# Nanobody variants against a 14-3-3 protein

The target was a 14-3-3 domain-containing protein from Protostomia. All structures and binding outcomes here were computed, with no measurements behind them.

Target: MSSSMSGWLTSSNISGREDLVHIAKLAEQAERYDDMATAMKAVTEKGQELGNEERNLLSVAYKNVVGARRSSWRVISSIESKTEGSERKQSMAKEYRQKIESELQRICKEVLTFSTSI

Starting nanobody: EVQLVESGGGLVQPGGSLRLSCAASGFTFSKYTMSWVRQAPGKGLEWVATILNPGIYTDYVDSVKGRFTISRDNAKKSLYLQMNSLRAEDTAVYYCAKGKTLIPGGDYDYRGQGTLVTVSS

Numbering runs sequentially along each chain, not by an antibody scheme.

The starting design, the first reference for comparison, sat on a helical surface. In CDR2, Leu52 and Ile56 covered target Leu58, Cys108, Val111 and Leu112, while Asn53 hydrogen-bonded to the target backbone. Binder Tyr57 and Asp59 met target Arg70 through a hydrogen bond and a salt bridge, respectively. CDR3 lay along the target helix from Glu101 to Leu112.

## 1. T101S

The predicted effect of T101S on binding was essentially null. Binder Thr101 had only grazed target Gln105, and serine made no steady contact, so there was apparently little to lose. The reference stood.

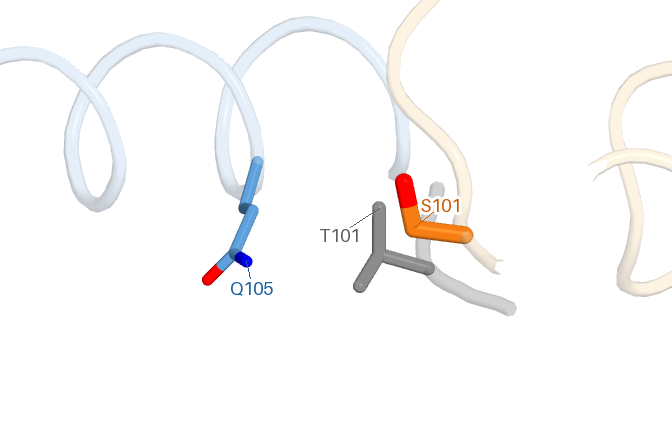
T101S near target Gln105, with the old side chain gray, the new one orange and target residues blue. Each close-up shows one of several predicted models, with close polar atoms joined by dashes; the discussion ignores those that don't recur across predictions.

## 2. L102P/I103P

L102P/I103P in the binder greatly strengthened predicted binding and became the reference. Leu102 had rested on target Lys109 and Leu112; Pro102 met Arg70 and Cys108 instead. Position 103 traded packing against target Glu101, Leu104 and Gln105 for a backbone hydrogen bond to Arg70.

Binder Trp47, Lys100 and Thr101 gained contacts with target Arg70, Gln105 and Leu104, respectively, while binder Pro104 left Cys108. Proline restricts the backbone, so the pair may have held CDR3 in a better-fitting shape.

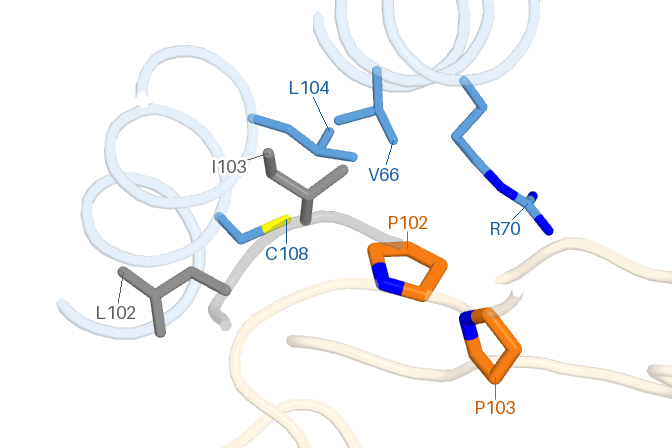
L102P/I103P with target Val66, Arg70, Leu104 and Cys108, the old binder laid onto the new pose.

## 3. N53A/P103V

Following N53A/P103V, the target was predicted to be bound less well than by the reference. Binder Ala53 touched target Val111 and Ser115 but lacked asparagine's hydrogen bond. Binder Val103 exchanged the bond to target Arg70 for packing on Leu104, Gln105 and Cys108. The pose shifted, undoing the recent gains at binder Trp47, Lys100 and Thr101, and new contacts elsewhere apparently did not compensate.

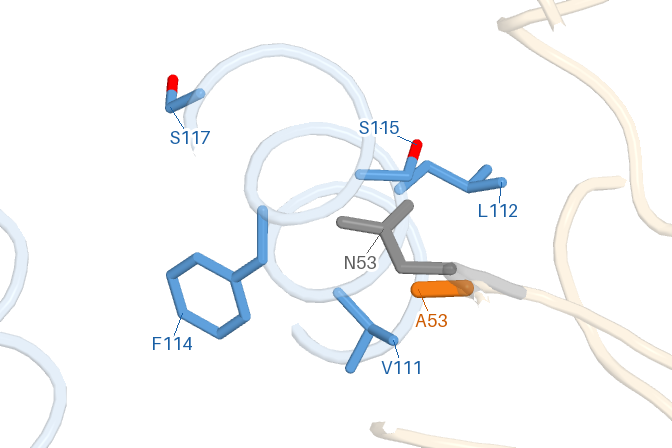
N53A among target Val111, Leu112, Phe114 and Ser115.

## 4. Y57T/T101I

For Y57T/T101I, the computed verdict was strongly destabilizing for binding. No reliable pose emerged. In the reference, binder Tyr57 lay against target Lys63 and Val66, and binder Thr101 against Leu104 and Gln105. Losing the aromatic ring or crowding CDR3 could have been responsible.

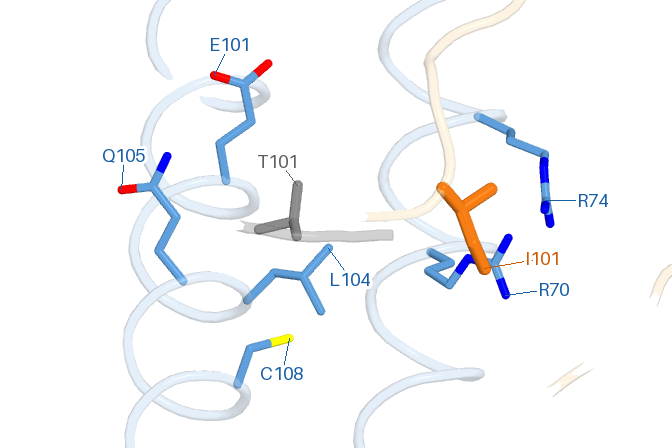
T101I laid onto the earlier pose, near target Glu101, Leu104, Gln105 and Cys108.

## 5. L52Y/T58I

The modelled effect of L52Y/T58I on binding was highly unfavorable, and the binder could not be placed with confidence. Binder Leu52 had fitted against target Cys108, Val111 and Leu112, where tyrosine may have been too bulky. Binder Thr58 had only brushed target Lys63, but its change could also have contributed.

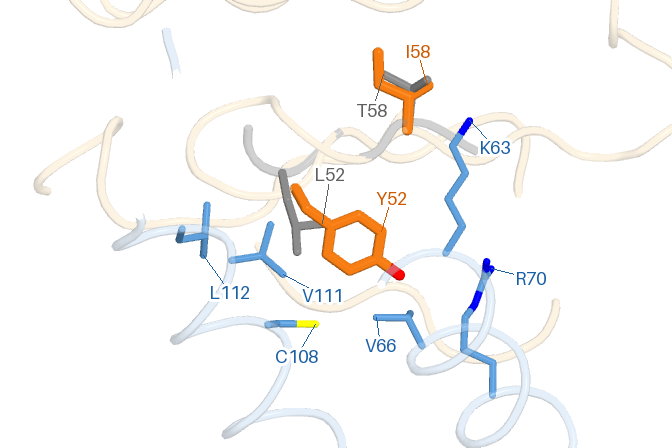
L52Y/T58I laid onto the earlier pose, near target Lys63, Cys108, Val111 and Leu112.

## 6. N53D/T101S

N53D/T101S sharply weakened predicted binding and left the pose uncertain. Binder Asn53 had hydrogen-bonded to the backbone of target Val111; aspartate lacks its donor group and would bring charge to a nonpolar patch. T101S had been neutral earlier, but Thr101 now contacted target Leu104 and Gln105, so either change could have mattered.

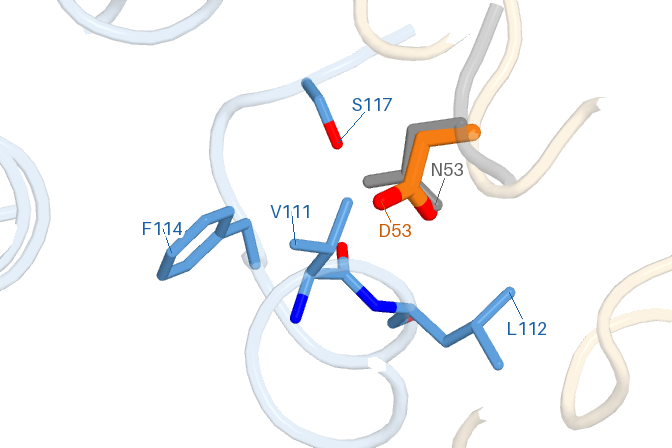
N53D laid onto the earlier pose, near target Val111, Leu112 and Phe114.

## 7. L52I/N53L

After L52I/N53L, the target was expected to be bound better, and both changes entered the reference. Binder Ile52 kept leucine's partners, target Cys108, Val111 and Leu112. Binder Leu53 gave up the hydrogen bond and settled against target Phe114 and Ser115. Added nonpolar packing plausibly helped, although neither change was tested alone.

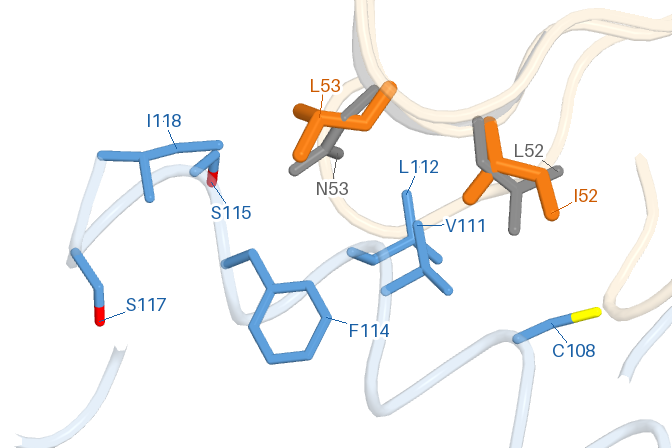
L52I/N53L against target Cys108, Val111, Leu112, Phe114 and Ser115.

## 8. I56T

The prediction for I56T was a large destabilization of binding. Binder Ile56 had packed against target Leu58 and Ile118, with a backbone hydrogen bond to Ser59. Threonine only skimmed target Ser59, Lys63 and Val111. The smaller, more polar side chain probably failed to seat this part of CDR2.

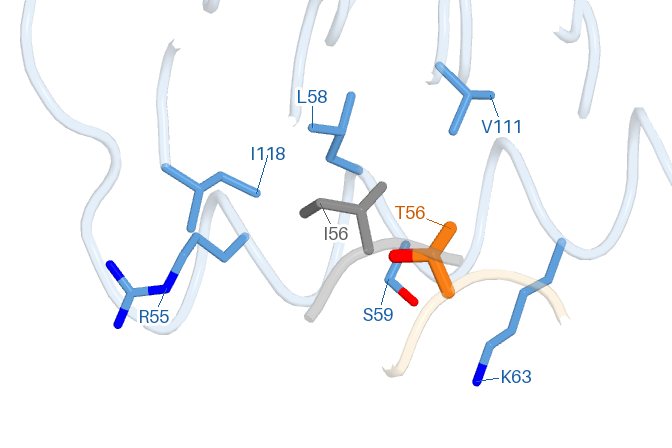
I56T near target Leu58, Ser59, Lys63, Val111 and Ile118.

## 9. T33V

T33V had a favorable predicted effect on binding and was carried forward. In CDR1, Thr33 had scarcely reached target Cys108 and Leu112, whereas valine packed against Cys108. Replacing a hydroxyl with a methyl preserved the branched shape and probably suited the nonpolar surface better.

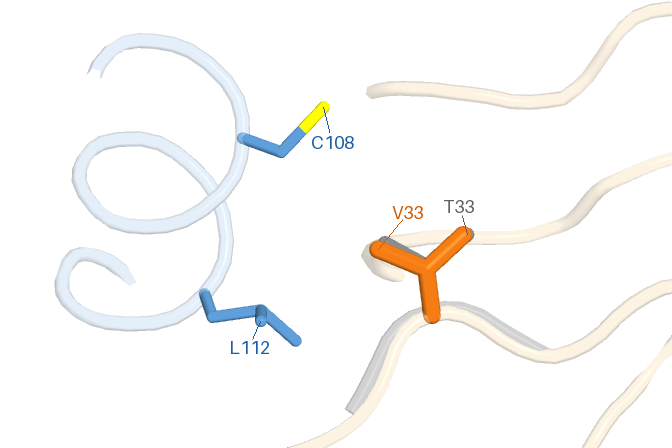
T33V beside target Cys108 and Leu112.

## 10. S30T/I52V

S30T/I52V in the binder weakened modelled binding. Position 30 remained at the fringe of target Leu112. Binder Val52, one carbon smaller than isoleucine, kept target Val111 and Leu112 but lost Cys108, which binder Thr101 also left. Thinner coverage of that cysteine may have outweighed a regained hydrogen bond from binder Tyr57 to target Arg70.

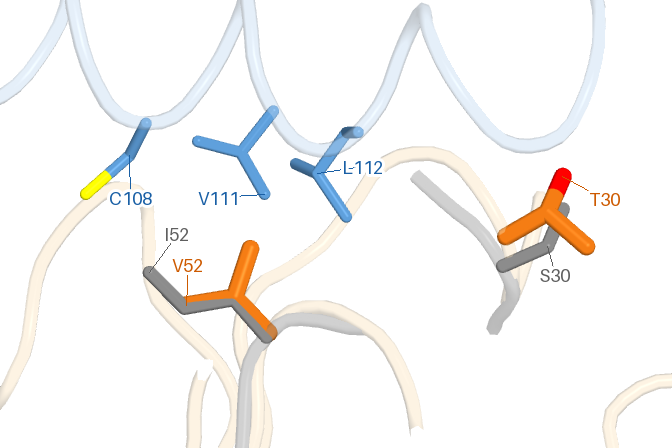
S30T/I52V with target Cys108, Val111 and Leu112.

## 11. P104F

With P104F, the target was predicted to be held less well than by the reference. Binder Pro104 had rested on target Trp73, and phenylalanine reached both Trp73 and Arg70. However, binder Thr101 lost target Leu104, Gln105 and Cys108, suggesting that the larger ring or freer backbone disturbed the loop.

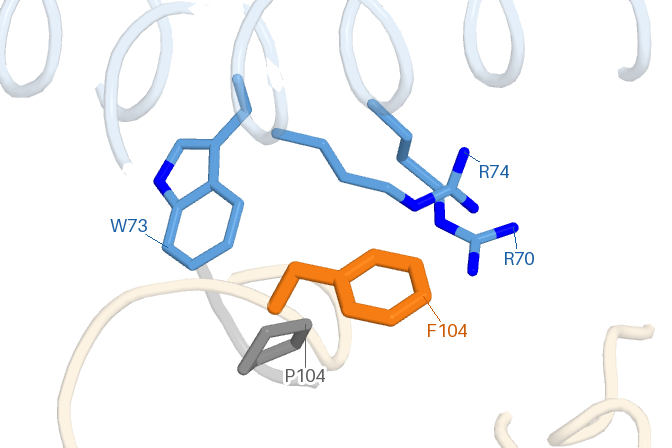
P104F beside target Arg70, Trp73 and Arg74.

## 12. V33A

The computed verdict on V33A was destabilizing for binding. Alanine hardly reached target Cys108, valine's packing partner, and was probably too short. Binder Thr101 also lost Cys108, while contact with target Arg70 passed from binder Pro102 to Pro104.

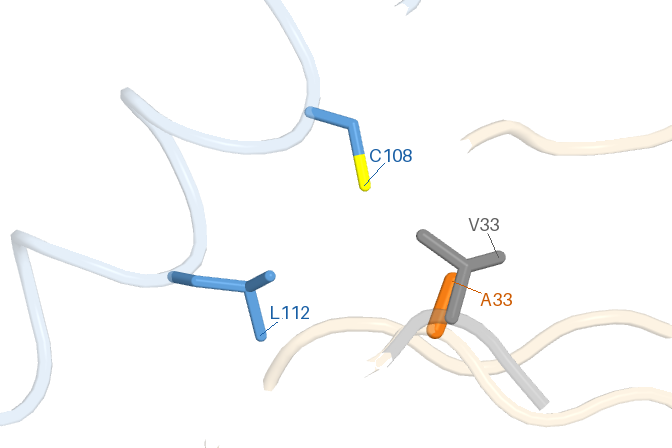
V33A beside target Cys108 and Leu112.

## 13. L53P/P104L

The predicted effect of L53P/P104L on binding was very unfavorable, with no dependable pose. Binder Leu53 had covered target Val111, Phe114 and Ser115, and binder Pro104 had met Trp73. Adding one proline and removing another could have reshaped either loop, but the cause remained unresolved.

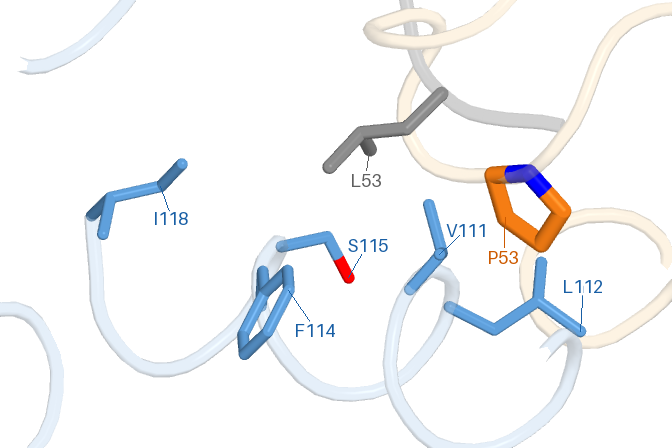
L53P laid onto the earlier pose, near target Val111, Phe114 and Ser115.

## 14. V33P

V33P weakened computed binding. Proline made only glancing contact with target Cys108 and Leu112, and may have strained the backbone. Binder Ile56 also lost target Arg55, and binder Asp107 approached the like-charged target Glu101. As with threonine and alanine here, poorer packing on Cys108 was a plausible cost.

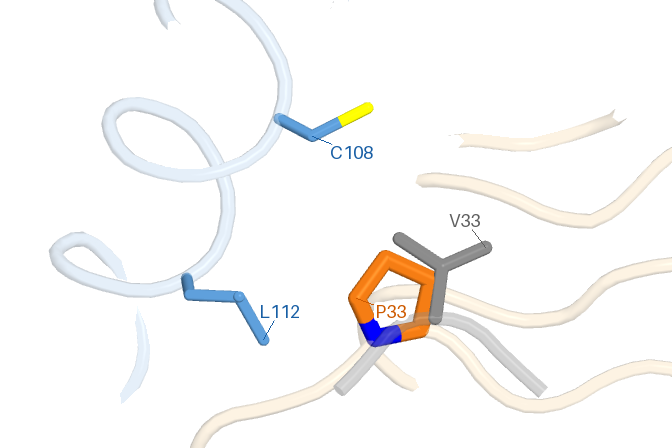
V33P beside target Cys108 and Leu112.

## 15. S30F/Y57I

Following S30F/Y57I, the target was expected to be bound far less well. Binder position 30 still only grazed target Leu112. Binder Tyr57 had spanned target Tyr62, Lys63 and Val66, whereas isoleucine met Tyr62 and Val111. Binder Ile56 gained packing on target Ser59, but Ile52 lost target Cys108, hinting that CDR2 sat differently.

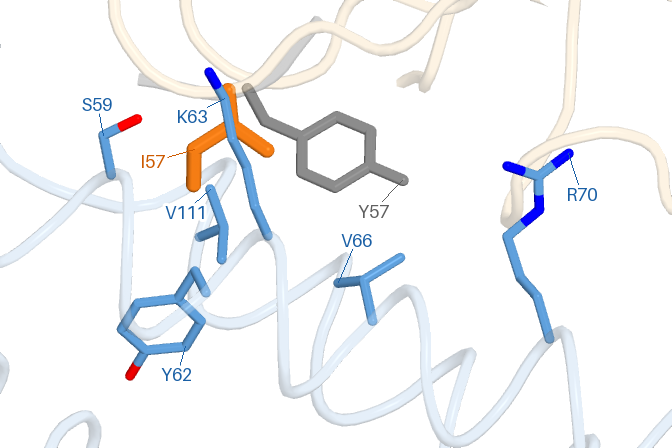
Y57I among target Tyr62, Lys63, Val66 and Val111.

## 16. K31Y/Y57L

For K31Y/Y57L, the predicted verdict was severely destabilizing for binding. Binder position 31 stayed marginal to target Leu112. Binder Leu57 touched target Tyr62, Lys63 and Val111 but missed Val66. Despite added contacts at binder Leu53 and Ile56, Ile52 again lost target Cys108. Every variant lacking Tyr57 fared far worse, which implicated the ring, though each carried a second change.

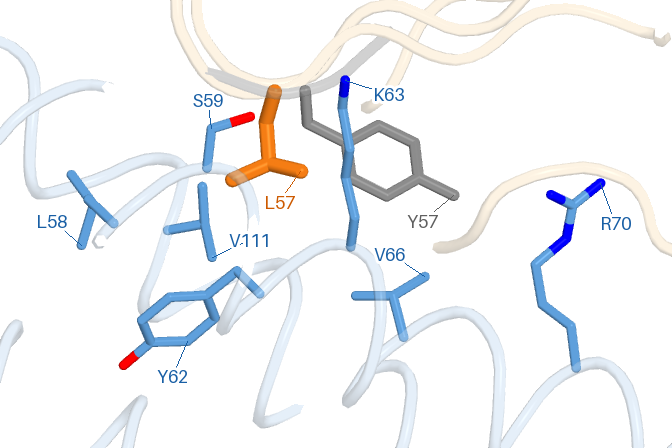
Y57L among target Tyr62, Lys63, Val66 and Val111.

## The final design and what the target favored

The best design carried T33V/L52I/N53L/L102P/I103P. It had a confidently modelled interface and was predicted to bind far better than the start.

Final nanobody: EVQLVESGGGLVQPGGSLRLSCAASGFTFSKYVMSWVRQAPGKGLEWVATIILPGIYTDYVDSVKGRFTISRDNAKKSLYLQMNSLRAEDTAVYYCAKGKTPPPGGDYDYRGQGTLVTVSS

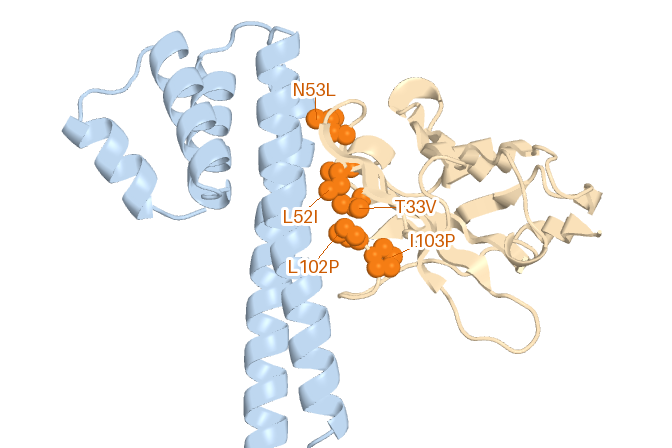
The final complex, with the target pale blue, the binder pale orange and changed side chains as orange spheres.

The predictions favored closely sized aliphatic side chains over the target stretch from Cys108 to Ser115: valine at binder position 33, isoleucine at 52 and leucine at 53. They also favored hydrophobic Ile56 against target Leu58 and Ile118 and, less certainly, aromatic Tyr57 across target Tyr62, Lys63 and Val66.

In CDR3, they preferred the Pro102 and Pro103 pair, which joined binder Trp47 and acidic Asp59 around target Arg70. This arrangement placed binder Thr101 on target Leu104, Gln105 and Cys108, and binder Pro104 on target Trp73.

The predictions argued against alanine or proline at binder position 33, a small polar residue at 56 and phenylalanine at 104. Paired changes also cast doubt on tyrosine or valine at 52 and on alanine, aspartate or proline at 53. New contacts did not improve predicted binding when they came with poorer coverage of target Cys108.